# Side-chain replacements in a minibinder against MurR

The target was the SIS domain of the HTH-type transcriptional regulator MurR from *Shigella flexneri* serotype 5b.

Target sequence: IIEVISKAPFIQITGLGGSALVGRDLSFKLMKIGYRVACEADTHVQATVSQALKKGDVQIAISYSGSKKEIVLCAEAARKQGATVIAITSLADSPLRRLAHFTLDTVSGETEWRSSSMSTRTAQNSVTDLLFVGLVQHQ

Starting minibinder: SRLADELVDFIRSLKRDFGLDNPDLQAIKDFVRANPYDRRALSQARRMIIRWLAKNGIPITFHEN

Modelled complex:
């Protein structure tokens, strides 16, 4: 995953609600180390950017359920354009997971008796921060 | 170094989320601060964080479709 992202000429990050906040944080961190990144809040703009992706570009889709129509449509568009789709999503089967070339699992601490001890946003931030420090190391 | 700074920031974020008095995370942070320019040590610190995350409910799993 690190190698694929490091070679991408353009990166789009998609996400809704709390996942959009996670995506915004990651986008700023990636821009700080020199990546060209789009992370738009408006879903119509996200869809437009997804349709403009090209082979070699990367879409990072952040959706816990993997079933939000707006996120799935963006991933479909990215696939159609030949871009690589990386999903940050739950373990559950989903349209996003099936569309993604690579998946980073987010488990919200659903150990048997502790599912409420961690928020979905905490799990997503841990994964995106781990991804970010890996890219910093790769430089 | 930037890598050391970003690792410390990551660990600080994890401590806010999982508990400020986490001794395992503090040990990793101390290791990073003792070796801020040693790239092999910083690579090991990143792997220690990955292992810690897996133990604490966030296993990192890759799937290629």
């Amino acid at each position: 995953i690190i190698e694929v992202i490091s070679k991408a000429p353009f990166i789009q990050i998609t996400g809704l609600g709390g996942s959009a906040l996670v995506g915004r944080d990651l986008s700023f961190k990636l821009m700080k180390i020199g990546y060209r990144v789009a992370c738009e809040a408006d879903t119509h703009v996200q869809a437009t950017v997804s349709q403009a992706l090209k082979k070699g570009d990367v879409q990072i889709a952040i959706s816990y359920s993997g079933s939000k129509k707006e996120i799935v449509l963006c991933a479909e568009a990215a696939r159609k354009q030949g871009a690589t789709v990386i999903a940050i999503t739950s373990l559950a089967d989903s349209p996003l997971r099936r569309l993604a070339h690579f998946t980073l699992d987010t488990v919200s601490g659903e150990t048997e008796w502790r599912s409420s001890s961690m928020s979905t946003r905490t799990a997503q931030n841990s994964v995106t921060d781990l991804l970010f420090v890996g890219l910093v190391q790769h430089q | 170094s930037r890598l050391a700074d970003e690792l410390v920031d990551f660990i600080r974020s994890l401590k806010r989320d999982f508990g400020l008095d986490n001794p395992d995370l503090q040990a990793i942070k101390d290791f990073v601060r003792a070796n801020p320019y040693d790239r092999r040590a910083l690579s090991q610190a990143r792997r220690m964080i990955i292992r810690w995350l897996a133990k604490n409910g966030i296993p990192i799993t890759f799937h290629e479709n």

All structures and binding outcomes described here were computed, and none was measured.

## The helical face

In step 1, the predicted grip of the E6D/R46K variant on the target loosened. Binder E6, in helix 1, had formed a salt bridge with target K32 and rested against F132 and V136, while binder R46, in helix 3, had lain across target L130, V133 and G134. Both replacements kept the charge but shortened the reach. No reliable pose emerged, and the starting design remained the incumbent.

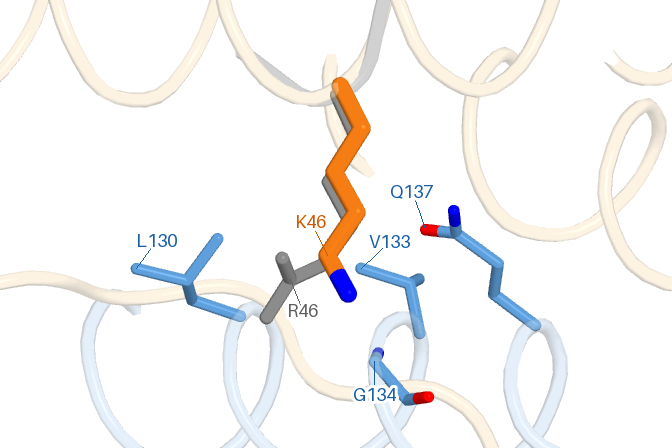
R46K, laid onto the earlier pose near target L130, V133, G134 and Q137, with the old side chain gray, the new one orange and target residues blue. Each close-up shows one of several predicted models, with close polar atoms joined by dashes; the text counts only contacts that most of the models share.

In step 2, the modelled interaction between the target and the F10M/I50E variant benefited. In binder helix 1, F10 had touched target S126, D129, L130 and V133; the slimmer, flexible methionine kept D129 and L130. In helix 3, E50 met target L130 as isoleucine had, presumably through its methylene groups. Binder L53 also reached that leucine, though R46 left it. Neither replacement could be credited alone, and both were carried forward.

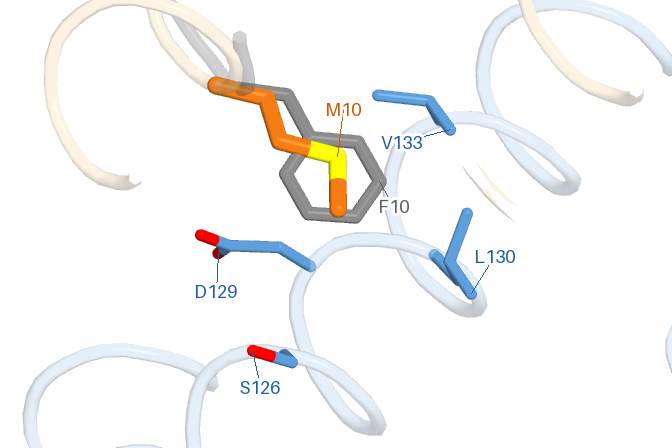
F10M with target S126, D129, L130 and V133.

Step 3 introduced L3I/G57E, and the predicted outcome was a steep decline. Binder L3 had nestled against target V136 and Q137, while the loop residue G57 only grazed target V107. The variant could not be placed with confidence. A β-branched residue may have suited helix 1 poorly, or the loop may have needed the flexibility of glycine.

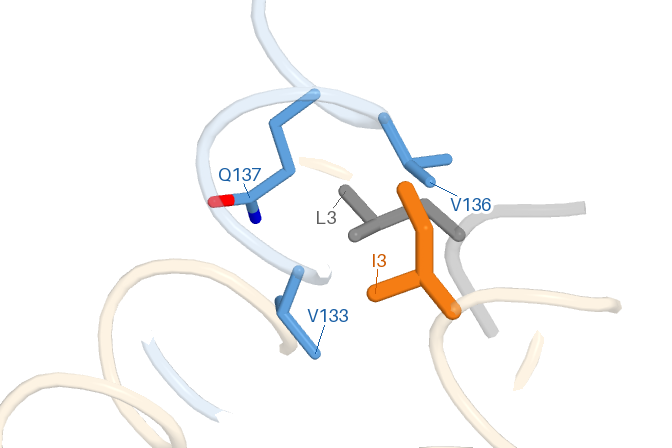
L3I with target V133, V136 and Q137.

As far as predicted binding went, F18G/I60E in step 4 was severely detrimental. Binder F18, in helix 1, had touched target T122, and I60, in the binder's strand, had covered target V127 and L130. No credible pose remained. Removing an aromatic ring and putting a charge against aliphatic side chains could each have been costly.

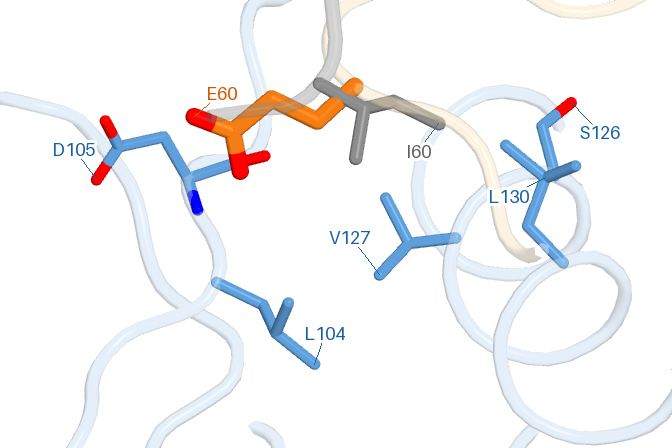
I60E, laid onto the earlier pose, with target L104, D105, S126, V127 and L130.

The E6D/E50K variant of step 5 showed greatly reduced computed binding. It shortened the binder's salt-bridge partner for target K32 and reversed the charge beside target L130, and its pose was uncertain. Aspartate, a poor helix former, had now accompanied that uncertainty twice, although never as the sole replacement.

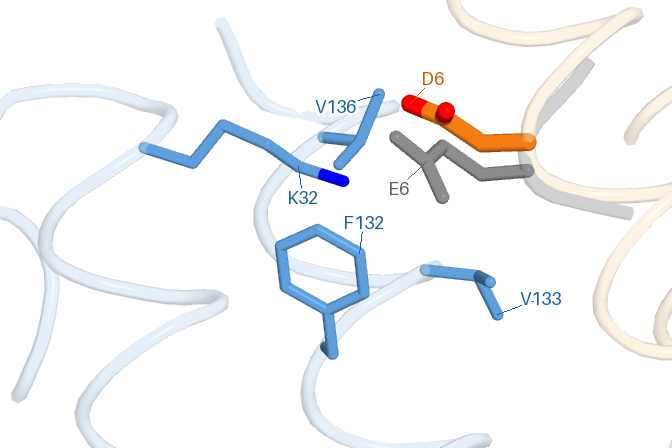
E6D, laid onto the earlier pose, with target K32, F132, V133 and V136.

Step 6 examined L3R/E6A, which enhanced predicted binding. Binder R3 lay along target V136 and Q137 as leucine had, a role open to arginine's long aliphatic stem. A6 kept contact with target F132 but gave up the salt bridge to K32, so losing that bridge was unlikely by itself to explain the aspartate results. Binder M10 reached target S126, and the backbone of binder L42 took over from S43 in hydrogen bonding to target Q137. This variant became the incumbent.

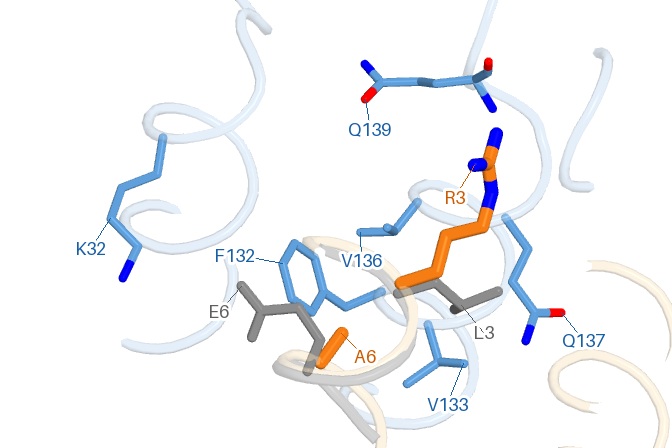
E6A and L3R with target K32, F132, V133, V136, Q137 and Q139.

## The strand edge and the region around target Q137

In step 7, the predicted grip of the D17V/P59I variant tightened. Binder P59 had merely leaned on target V107, whereas I59 made a backbone hydrogen bond with it. Proline lacks an amide hydrogen, so its removal plausibly extended the pairing between the strands. In helix 1, V17 touched target T122 as aspartate had, without the charge. Binder F18 also met target W113, and the side chain of binder T61 bonded to target D105, while L53 and I60 left target L130. Both replacements entered the incumbent, their separate contributions unresolved.

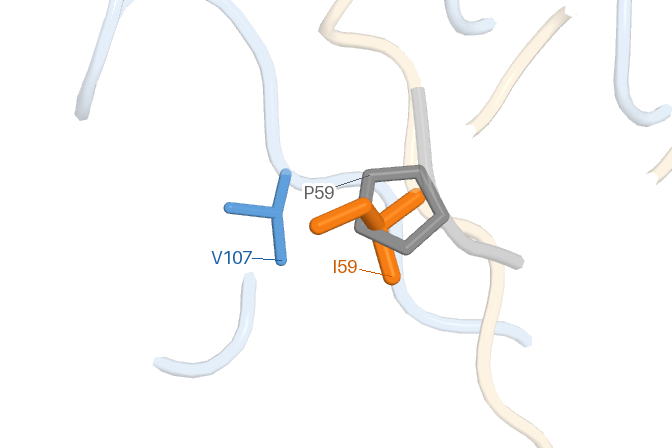
P59I with target V107.

In step 8, the modelled interaction between the target and the R2M/R46I variant suffered. Binder R2, at the start of helix 1, had touched target I33 and V136 and hydrogen bonded to Q139; methionine retained only V136. I46 kept target V133 and added Q137, but the bond from the binder's L42 backbone to Q137 disappeared, as did the contact of binder F18 with target W113. The new nonpolar contacts apparently did not compensate.

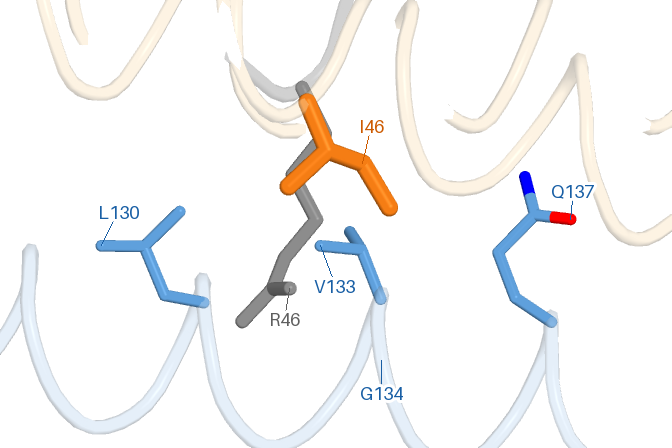
R46I with target L130, V133, G134 and Q137.

Step 9 introduced L7I/F62A, and the predicted outcome was essentially no change. Binder I7, in helix 1, met target V133 just as leucine had. In the strand, F62 had rested on target I1, F102 and L104, whereas alanine only skimmed that surface, and binder V17 lost target T122. The ring therefore seemed dispensable in this combination. The incumbent was retained.

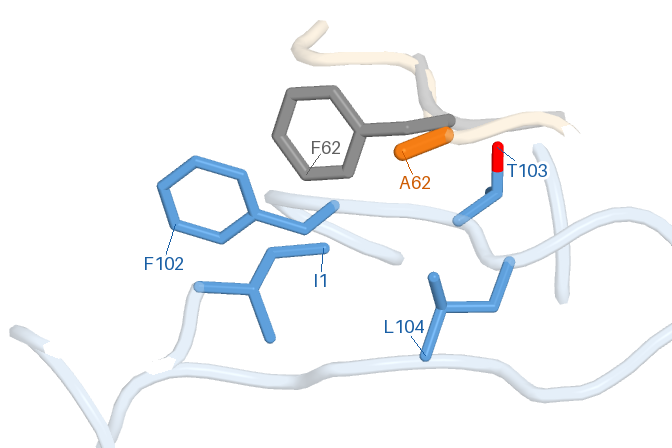
F62A with target I1, F102, T103 and L104.

As far as computed binding went, R2M/L7I in step 10 was about neutral, and it was not adopted. Binder M2 again lost target I33 and Q139, while I7 stayed on target V133. Since R2M was tolerated here, the decline in step 8 more probably arose from R46I.

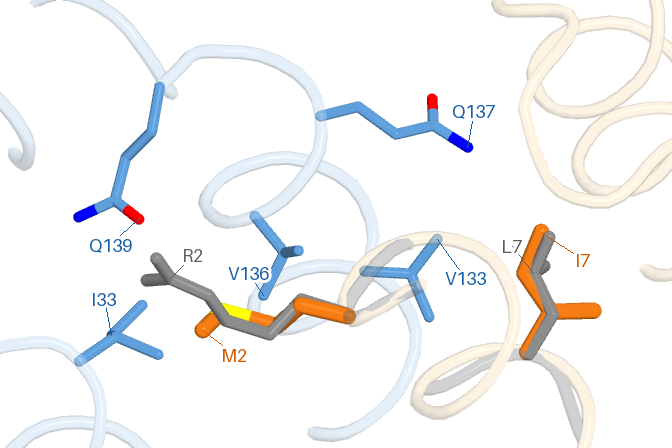
R2M and L7I with target I33, V133, V136, Q137 and Q139.

The L42I/F62N variant of step 11 showed sharply reduced predicted binding. In binder helix 3, I42 touched target Q137 but lacked leucine's backbone hydrogen bond to it. N62 made only glancing contact with target I1 and the strand from T103 to D105. Because alanine had been tolerated at 62, loss of the ring was an unlikely explanation; the lost bond, or a polar amide facing a largely nonpolar patch, fitted better.

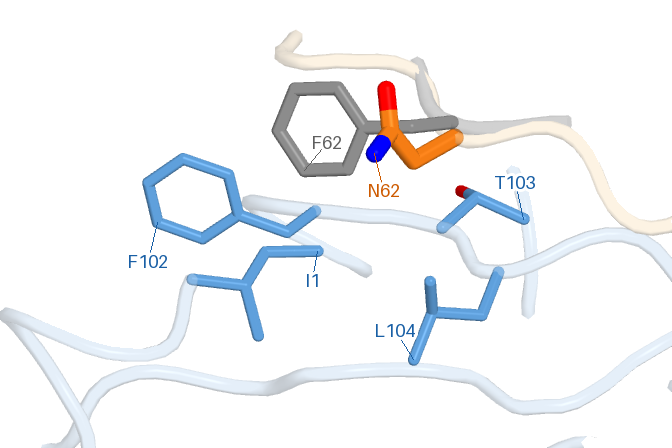
F62N with target I1, F102, T103 and L104.

Step 12 examined F18Y/L42Y, which greatly diminished modelled binding. Binder residue 18 moved from target W113 to M118. Y42 lay against target V133 and Q137 and bonded to the V133 backbone, replacing the earlier backbone bond to Q137. Binder R3 and S43 gained hydrogen bonds to target Q137 as well. The contacts did not readily explain so large a decline.

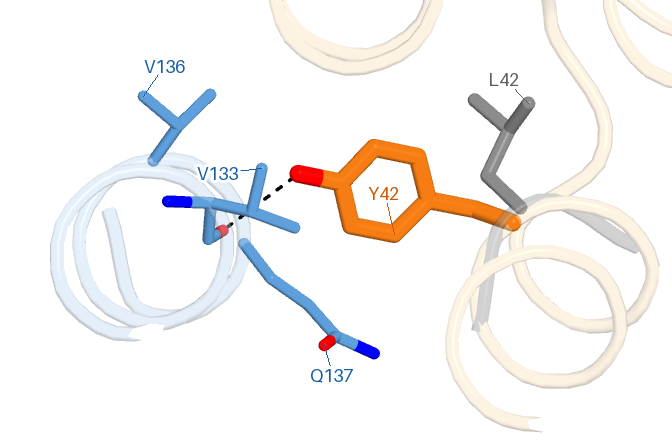
L42Y with target V133, V136 and Q137.

## The surface around target S126

In step 13, the predicted grip of the L53F/I60L variant loosened markedly. Binder L53, in helix 3, and I60, in the strand, had converged on target S126, with I60 also touching V127. No dependable pose was found. Both positions stayed hydrophobic, which suggested that shape mattered: phenylalanine added bulk, and leucine lacked the β-branching that favors strands.

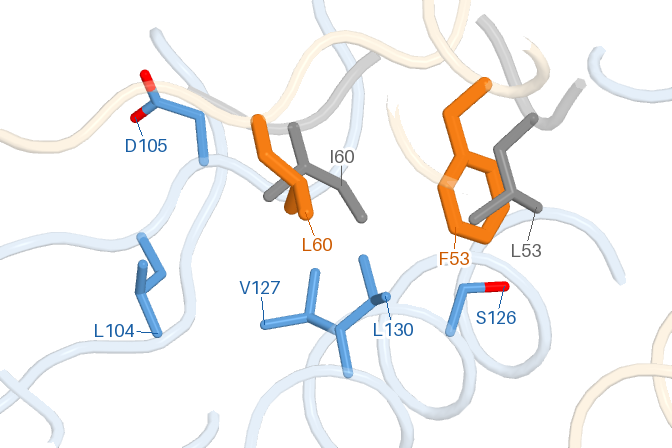
I60L and L53F with target L104, D105, S126, V127 and L130.

In step 14, the computed interaction between the target and the L53I/I59M variant suffered badly. Binder M59 preserved the backbone bond with target V107, but I53 only brushed target S126 and L130. Together with step 13, this hinted that leucine's shape suited position 53, although methionine's weaker strand preference may also have contributed.

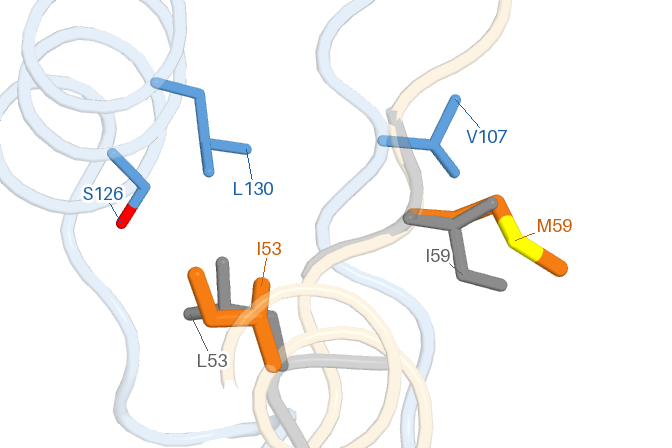
I59M and L53I with target V107, S126 and L130.

Step 15 introduced L14S/N56D, and the predicted outcome was a large decline, with no trustworthy pose. Binder L14, in helix 1, had scarcely reached target S126, and N56, in helix 3, had scarcely reached target W113. Such slight contacts did not explain the result; serine may instead have weakened the binder's own hydrophobic core.

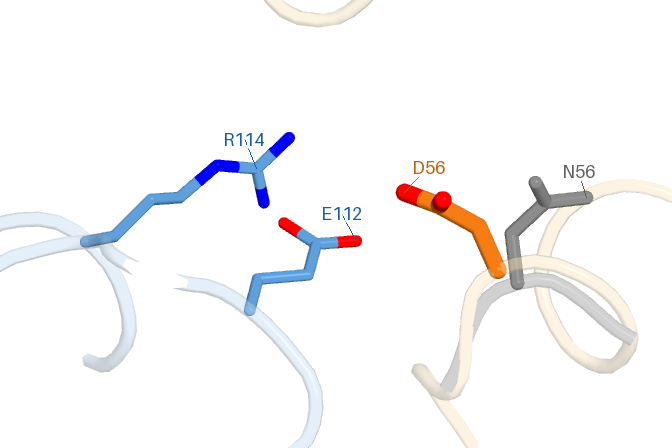
N56D with target E112 and R114.

As far as predicted binding went, R3Q/M10I in step 16 was strongly detrimental. Binder Q3 hydrogen bonded to target Q137 but lost arginine's contact with V136 and its bond to the Q139 backbone. I10 kept target D129 and L130 but not S126. Binder R46 shifted from target V133 to L130, and the L42 backbone bond to target Q137 vanished. The shorter side chains probably spanned the target helix less well.

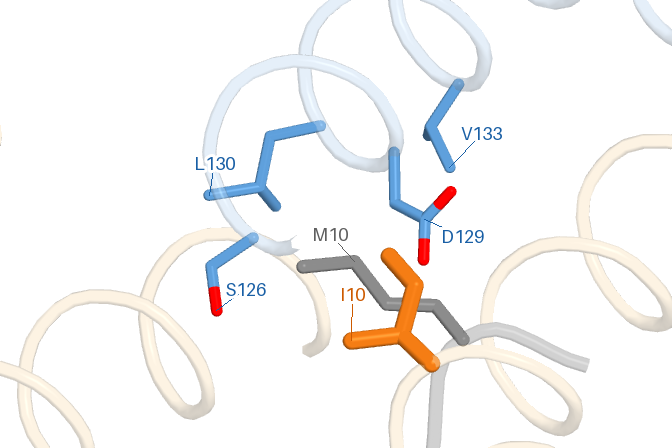
M10I with target S126, D129, L130 and V133.

## The interface as a whole

The best design was the incumbent from step 7, carrying L3R, E6A, F10M, D17V, I50E and P59I. It was predicted to bind far better than the starting design, with a confidently modelled interface.

Final minibinder: SRRADALVDMIRSLKRVFGLDNPDLQAIKDFVRANPYDRRALSQARRMIERWLAKNGIIITFHEN

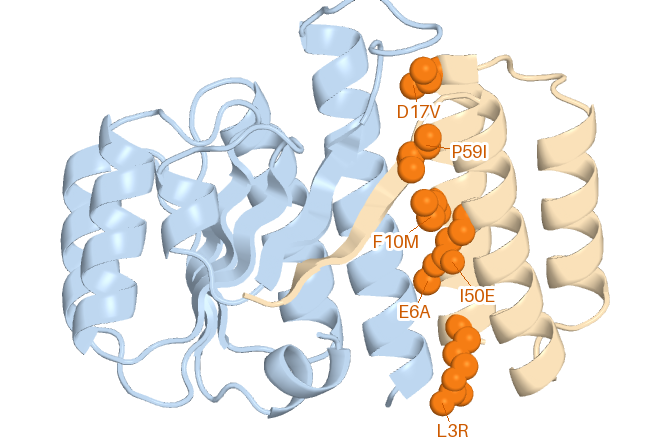
The final complex, with the target pale blue, the binder pale orange and side chains that differ from the start as orange spheres.

The predictions favored a binder that covered the target helix from T122 to Q137 while pairing its own strand with target H101 to V107. Along that strand, they favored isoleucine over proline at binder 59, isoleucine at 60 against target S126 and V127, and hydrogen-bonding side chains at 61 and 63 facing target D105. Position 62 accepted phenylalanine or alanine.

In binder helix 1, the favored residues were a long side chain at 3 along target V136 and Q137, alanine at 6 against F132, flexible methionine at 10 over S126, D129 and L130, and nonpolar V17 and F18 toward T122 and W113. Positions 2 and 7 allowed some latitude. In helix 3, the predictions favored leucine at 42, with its backbone bond to target Q137, arginine at 46 over V133, glutamate at 50 beside L130 and leucine at 53 against S126.

Because replacements came in pairs, these preferences remained inferences. With that reservation, the predictions argued against aspartate at binder 6, a charge at 60, removal of the hydrophobic side chains at 14 and 18, and even conservative changes of shape at 42, 46 and 53.